The target is a chemotaxis protein from the Pseudomonas syringae group, possibly a single domain of it.

Target sequence: MMKSTCYDDEAAIRYRQFTDQIINEVSAILFSVRTLENRFSLISQSVAQTIETLSRHDQDLPALIARRDLRRFLTSLEALKDKVRLNLTLVIQSARASIRLTLQQLDELSGSENIAVDTQRQARLLECIAVLNRLDHELVNAAIT

Starting binder sequence: MKEIKDKIELIKFLEKSDNPEEIIKFIKKIKKRQDKKSPFHKMLKIFVRLVKSFSNYPDEAKSIIIDFLKL

The two are predicted to dock like this:
């Protein structure tokens, strides 16, 4: 890495802002993956309770039609869940690609032994890749069911 | 008959809006017109929860609601 400081200050500021954005994005992805099942479970339970309540009060053709319609709604909720999983997988792939590109650029800049590279941020970015790999594995395993 | 008109009104609104906050507000407006014990009132509560929980996916949430209302 070059030790020139004047034009490096602006680049360092942009690098910090960009890596902060990536780290925040990874945190948001983690939250989304880890809360997905709970969000769907709350809605599915509400639908199931509605089916149960209606079934106890109505045993004729309108009741059968209503139960069919609510089952279609549950099927649509599962399709939404699958779309959210797919989107999260794509976002994970994009985030990993961004981090890898950033780390590659840092390696190119660190060709000199006289480097003032923020090794703490580098380590944090590597931790983000490890988190994203774990989340990808969790999403793949959930989709198999 | 009044429930059918409310369903049509809701469908028309959902086809025009992509803003989750506007959608939630409008669903709650329709919900207040309904008997608390009616199946429609209960489903409108579920629609509010769906839109809130998946505010980043408004098109998908709207599609689910619209498809249900058209049944």
């Amino acid at each position: 890495m070059m030790k020139s400081t004047c034009y490096d200050d602006e680049a360092a500021i942009r690098y910090r802002q960009f890596t902060d954005q990536i780290i925040n994005e990874v945190s948001a992805i983690l939250f989304s993956v880890r809360t997905l099942e709970n969000r769907f479970s709350l809605i599915s339970q509400s639908v199931a309770q509605t089916i149960e309540t209606l079934s106890r009060h109505d045993q004729d053709l309108p009741a059968l039609i209503a139960r069919r319609d609510l089952r279609r709604f549950l099927t649509s909720l599962e399709a939404l869940k699958d779309k959210v999983r797919l989107n999260l997988t794509l976002v994970i792939q994009s985030a990993r690609a961004s981090i890898r590109l950033t780390l590659q650029q840092l390696d190119e800049l660190s060709g000199s032994e006289n480097i003032a590279v923020d090794t703490q941020r580098q380590a944090r970015l590597l931790e983000c890749i490890a988190v994203l790999n774990r989340l990808d594995h969790e999403l793949v395993n959930a989709a198999i069911t | 008959m009044k429930e059918i008109k409310d369903k049509i009104e809701l469908i028309k609104f959902l086809e025009k809006s992509d803003n989750p906050e506007e959608i939630i507000k409008f669903i709650k407006k329709i919900k207040k017109r309904q008997d608390k014990k009616s199946p429609f009132h209960k489903m409108l509560k579920i629609f509010v929860r769906l839109v809130k929980s998946f505010s980043n996916y408004p098109d998908e949430a709207k599609s689910i609601i619209i498809d249900f209302l058209k049944l």

All structures and binding effects described here are computed, not measured.

The first mutant changes the binder's R to E at position 49, S to K at position 63 and F to Y at position 68. R49, in helix 3, grazes the target's L42, I43 and S46. In helix 4, S63 has no lasting contact, while F68 rests on the target's D69, L70 and F73. The outcome of these mutations is a large predicted gain in binding, and all three are kept. E49 only brushes the target's I43, K63 stays free, and Y68 keeps the same partners, so the contacts do not explain the gain.

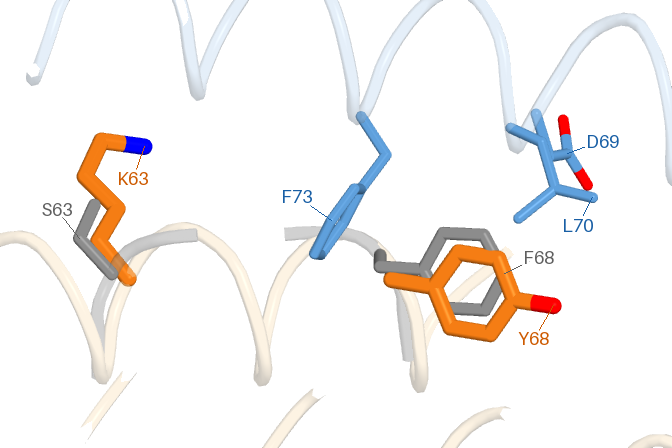
F to Y at position 68 and S to K at position 63, with old side chains in gray, new ones in orange, and the target's D69, L70 and F73 in blue. Here and below, any dashes link polar atoms that lie close in one sampled model; a bond that most other predictions lack is treated as absent in the text.

Three changes are made to the binder: L to I at position 50, I to W at position 64 and L to N at position 71. L50 lies against the target's I43 and F73, I64 against its F73, S76 and L80, and the terminal L71 against its D69. The predicted outcome for binding is a steep decline from the best design so far. The mutant cannot be placed reliably on the target. Tryptophan may be too bulky for the space that I64 fills, though the other mutations could contribute.

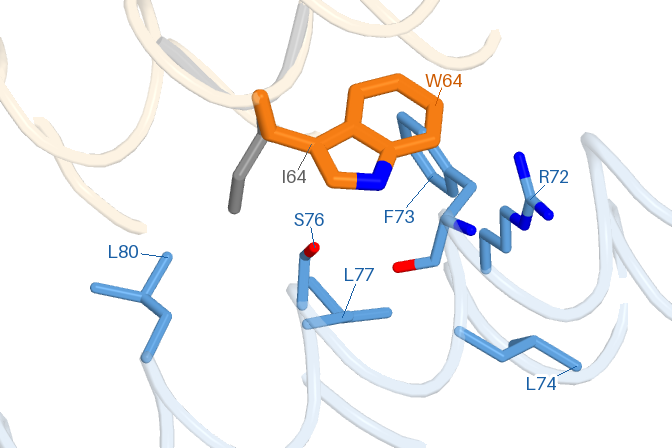
I to W at position 64, overlaid on the earlier design's pose, near the target's F73, S76, L77 and L80.

The next mutant carries E to D at position 49, where the binder grazes the target's I43, and Y to F at position 68, where it covers the target's D69, L70 and F73. Predicted binding holds, and the best design so far stays. D49 brushes the target's I43 and S46, and F68 keeps the ring's contacts. Elsewhere, the binder's K42 meets the target's T50, while its L50 and F54 leave the target's I43. The hydroxyl of Y68 therefore seems dispensable.

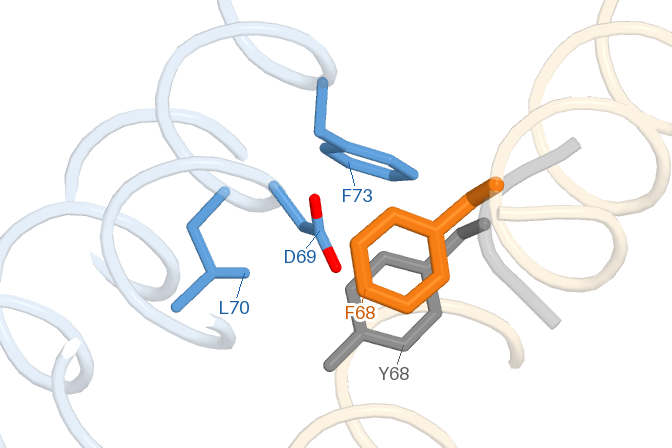
Y to F at position 68, beside the target's D69, L70 and F73.

Now the binder takes F to Y at position 47 and L to S at position 71. F47, in helix 3, leans on the target's F73, and L71 on its D69. The outcome of this pair is a predicted loss of binding, so it is dropped. Y47 still meets the target's F73, but S71 hardly reaches its D69. The cost could come from reduced packing at the tail, from a hydroxyl in a nonpolar contact, or from both.

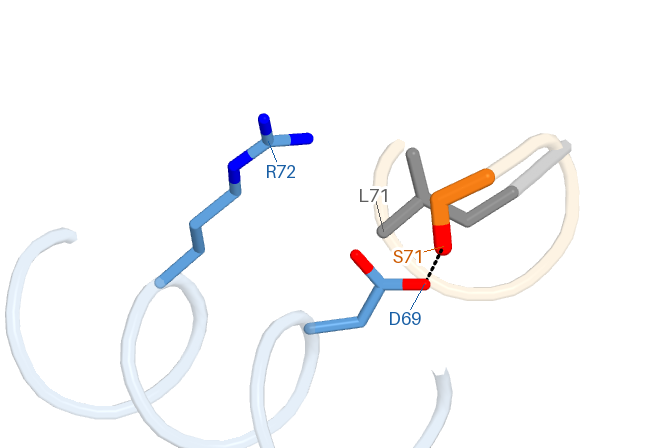
L to S at position 71, near the target's D69 and R72.

Helix 3 of the binder receives M to K at position 43 and L to A at position 50. M43 touches the target's L70, and L50 its I43 and F73. The computed outcome for binding is a sharp decline, and no dependable bound structure emerges. Lysine brings a charge to a greasy patch and alanine removes most of a packing side chain, so either could undermine the interface.

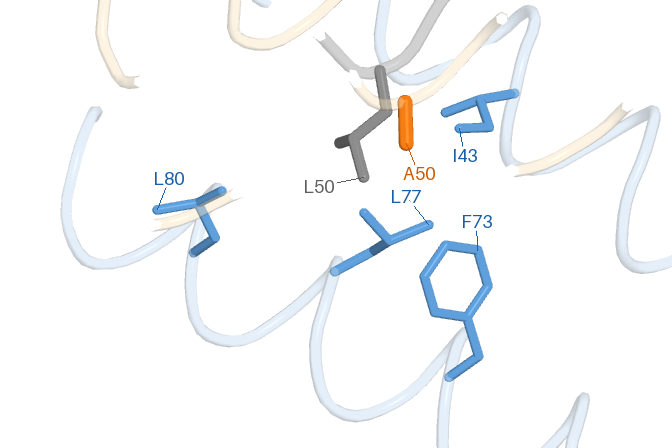
L to A at position 50, among the target's I43, F73, L77 and L80.

Another mutant combines Y to K at position 57 with I to W at position 64. The binder's Y57, in the loop between helices 3 and 4, lies on the target's L80, V84 and N87 and hydrogen-bonds to that asparagine. I64 meets the target's F73, S76 and L80. Predicted binding worsens greatly, leaving the mutant's position on the target uncertain. Both mutants with W64 fare badly, which fits crowding, but losing the tyrosine ring may matter as much.

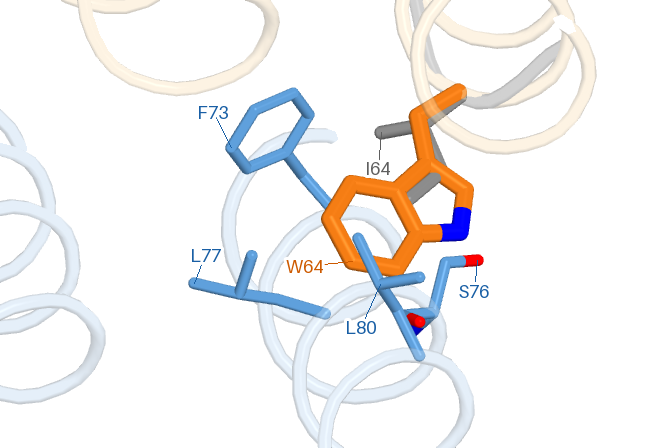
I to W at position 64, overlaid on the earlier design's pose, with the target's F73, S76, L77 and L80.

Next come E to D at position 60 and L to Q at position 71. The binder's E60, in helix 4, rests on the target's L80 and K83 and forms a salt bridge with that lysine. L71 touches the target's D69. The outcome of these mutations is a predicted gain in binding, and this mutant becomes the best design so far. D60 and Q71 retain the same contacts. The shorter aspartate may hold the salt bridge with less flexibility, or glutamine may better suit an acidic neighbor.

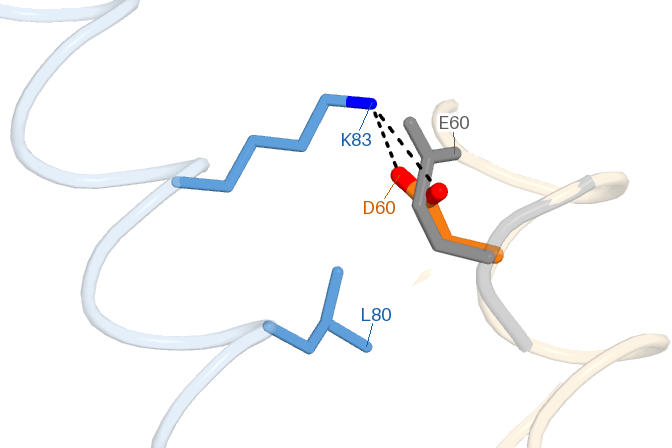
E to D at position 60, facing the target's L80 and K83.

Three aromatic residues of the binder are changed: F to W at position 47, F to D at position 54 and Y to A at position 57. F47 touches the target's F73, and the loop residue F54 its I43, L80 and V84. Y57 shares the last two partners and hydrogen-bonds to the target's N87. The predicted outcome for binding is a severe decline, with no trustworthy placement. Stripping both loop rings and adding a charge probably leaves this hydrophobic surface poorly covered.

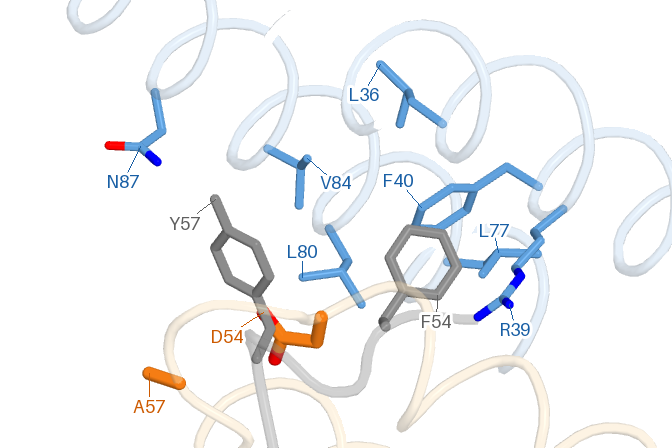
F to D at position 54 and Y to A at position 57, near the target's F40, L80, V84 and N87.

The following mutant has Y to H at position 57 and D to S at position 60. Both original residues lie on the target's L80, with Y57 also touching its V84 and hydrogen-bonding to its N87, and D60 pairing with its K83. Computed binding worsens markedly. H57 touches the target's V84 and N87 but forms no hydrogen bond, and S60 replaces the salt bridge with a hydrogen bond to K83. Neither reaches the target's L80, so weaker packing and weaker polar pairing both seem likely.

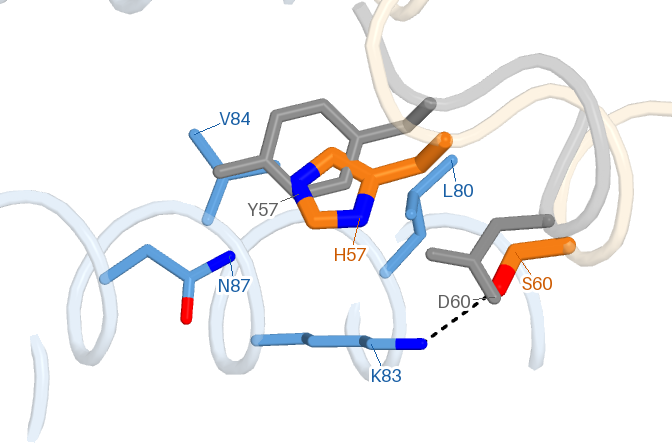
Y to H at position 57 and D to S at position 60, with the target's L80, K83, V84 and N87.

The binder then takes Y to V at position 57, I to N at position 64 and Q to Y at position 71. Y57 spans the target's L80, V84 and N87, I64 sits on its F73, S76 and L80, and Q71 meets its D69. The outcome of the trio is a large predicted loss of binding, and the arrangement of the complex is unresolved. Valine cannot supply tyrosine's hydrogen bond, and asparagine probably suits the nonpolar site at position 64 poorly.

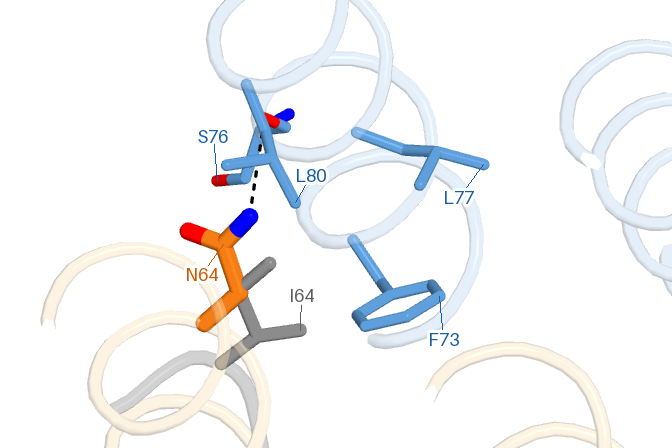
I to N at position 64, near the target's F73, S76, L77 and L80.

Two changes are made in the binder's helix 3: K to E at position 42 and F to Y at position 47. K42 has no persistent contact in the best design so far, and F47 leans on the target's F73. The predicted outcome for binding is a steep decline. E42 stays free and Y47 keeps its partner, but the binder's L50 loses the target's F73. This second setback with Y47 suggests that its hydroxyl disturbs the packing, although the charge reversal may also count.

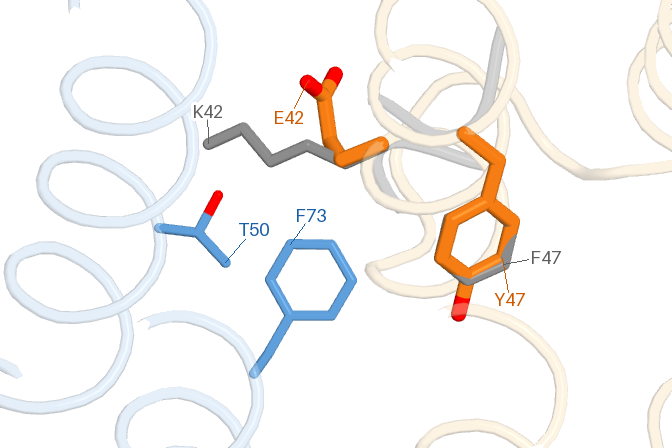
F to Y at position 47 and K to E at position 42, with the target's T50 and F73.

The binder's loop receives F to Q at position 54 and Y to N at position 57. Both rings cover the target's L80 and V84, with F54 also reaching its I43 and Y57 bonding to its N87. Predicted binding worsens. Q54 retains only the target's L80, and N57 has no stable contact. The binder's S53 loses its backbone hydrogen bond to the target's R39, and D60 no longer packs against the target's K83. The binder's E49 gains a salt bridge to that R39 and packing on the target's I43, and the binder's M43 reaches the target's F73, but these apparently cannot replace the rings.

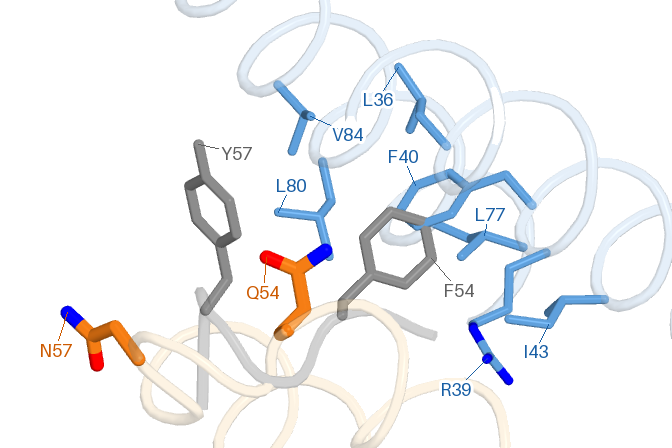
F to Q at position 54 and Y to N at position 57, near the target's R39, I43, L80 and V84.

The next mutant carries P to L at position 39, in helix 3, and S to P at position 55, in the following loop. Neither original residue touches the target consistently. The outcome of these mutations is a predicted gain in binding, making this the best design so far. L39 grazes the target's T50 and A66, while P55 makes no lasting contact. The binder's M43 gains the target's F73 as its L50 loses it. Proline restricts the backbone, so it may stiffen the loop, while leucine may add a little packing at the edge.

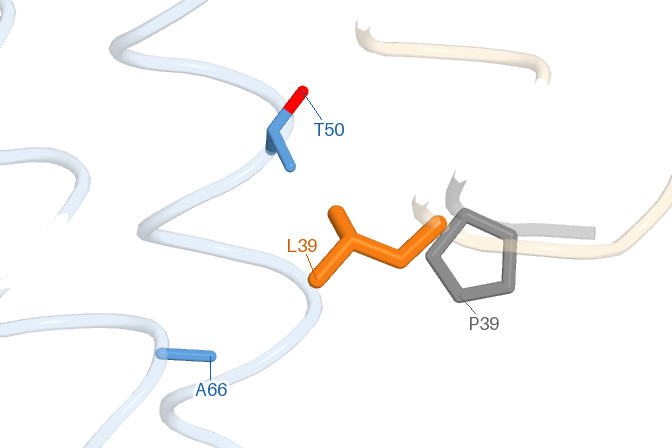
P to L at position 39, near the target's T50 and A66.

Three changes are made to the binder: I to K at position 8, K to G at position 37 and Q to L at position 71. I8, in helix 1, and K37, in a loop, have no regular target contact, while Q71 touches the target's D69. The predicted outcome for binding is essentially no change, and the mutations are not kept. K8 and G37 remain free, and L71 meets the same aspartate. This hints that the earlier gain owed more to D60 than to Q71.

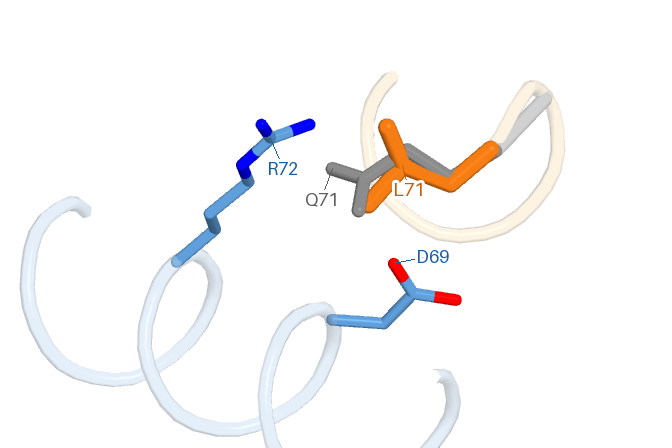
Q to L at position 71, beside the target's D69 and R72.

Another mutant pairs Y to I at position 57 with Q to D at position 71. Y57 covers the target's L80 and V84 and hydrogen-bonds to its N87, and Q71 rests on its D69. Predicted binding worsens sharply, and the model settles on no convincing complex. Isoleucine is hydrophobic but lacks tyrosine's reach and hydroxyl, and the new aspartate may be repelled by the target's D69.

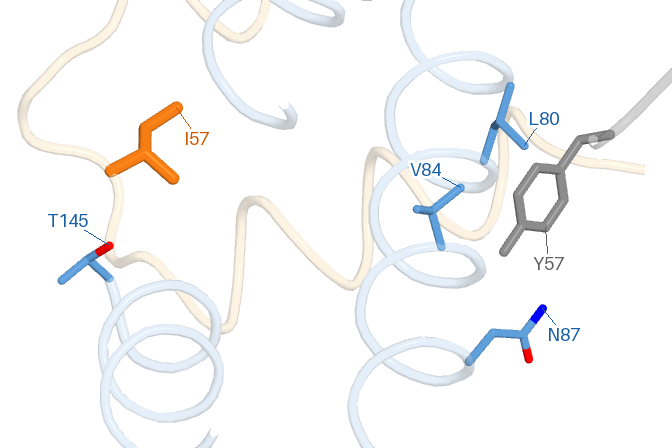
Y to I at position 57, overlaid on the earlier design's pose, near the target's L80, V84 and N87.

Now the binder takes V to F at position 51 and Q to L at position 71. V51, in helix 3, has no sustained target contact, and Q71 touches the target's D69. The outcome of this pair is no real change in predicted binding, so the best design so far stands. F51 does not engage the target, L71 keeps the aspartate contact, and the binder's F54 picks up the target's F40. Leucine and glutamine again appear interchangeable at the tail.

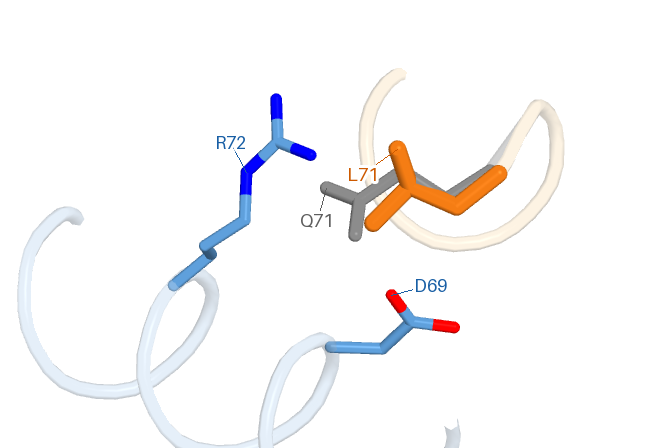
Q to L at position 71, with the target's D69 and R72.

The binder is changed by I to P at position 46, F to Y at position 47 and D to N at position 60. I46, in helix 3, lies on the target's S46, V47 and F73. F47 shares that phenylalanine, and D60 touches the target's L80 and pairs with its K83. The computed outcome for binding is a large decline, with no reliable bound arrangement. Proline probably distorts the helix, asparagine cannot form the salt bridge, and Y47 is already suspect.

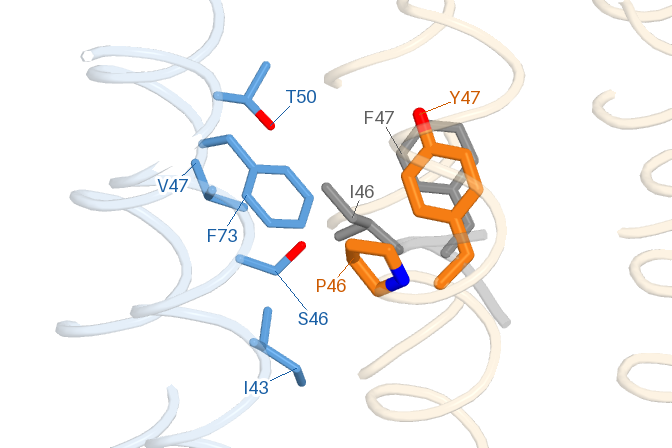
I to P at position 46 and F to Y at position 47, near the target's S46, V47 and F73.

The next mutant has M to Y at position 43 and I to N at position 64. The binder's M43 rests on the target's L70 and F73, and I64 on its F73, S76 and L80. Predicted binding worsens greatly, and how the mutant would sit is unclear. A rigid ring may not fit where flexible methionine does, and asparagine again puts a polar group against nonpolar residues.

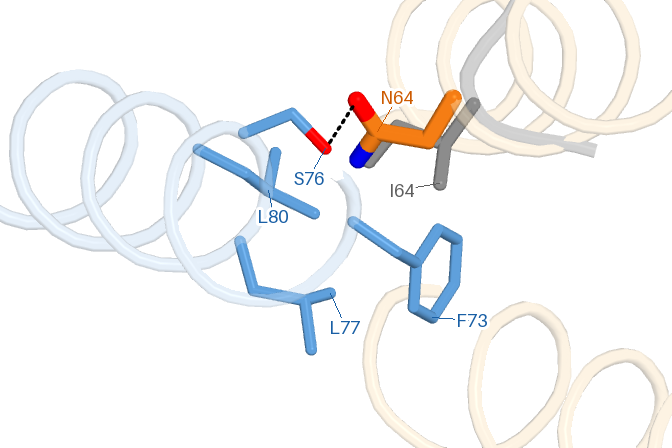
I to N at position 64, among the target's F73, S76, L77 and L80.

The best design overall is the mutant that introduced L39 and P55, and it also carries E49, D60, K63, Y68 and Q71. It is predicted to bind far better than the starting binder, with a confidently modelled interface.

Final binder sequence: MKEIKDKIELIKFLEKSDNPEEIIKFIKKIKKRQDKKSLFHKMLKIFVELVKSFPNYPDDAKKIIIDYLKQ

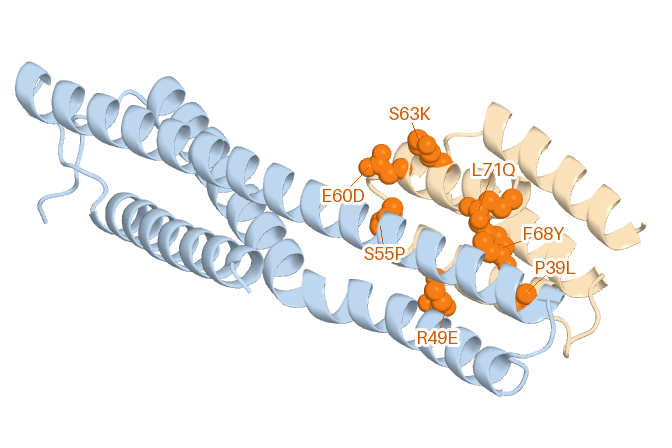
The whole final complex, with the target in pale blue, the binder in pale orange and side chains that differ from the start as orange spheres.

The predictions favor a binder that covers the target's helical surface with nonpolar side chains of well-matched size. The binder's M43, I46, F47, I64 and Y68 gather around the target's F73, with L50 on the target's I43, and either F or Y appears to serve at position 68. In the loop, the rings of F54 and Y57 cover the target's L80 and V84. The favored polar links run from the binder's Y57 to the target's N87, from a short acidic residue at position 60 to its K83, and from the S53 backbone to its R39. The best design also pairs leucine at position 39 with proline at 55, and position 71 accepts glutamine or leucine.

The predictions argue against replacing the binder's loop rings, removing the charge at position 60, or placing tryptophan or asparagine at 64. They also disfavor lysine or tyrosine at 43, proline at 46, tyrosine or tryptophan at 47, alanine or isoleucine at 50, and aspartate at 71. Because every mutant combines mutations, each of these preferences is an inference, best supported where it recurs, as at positions 47, 57 and 64.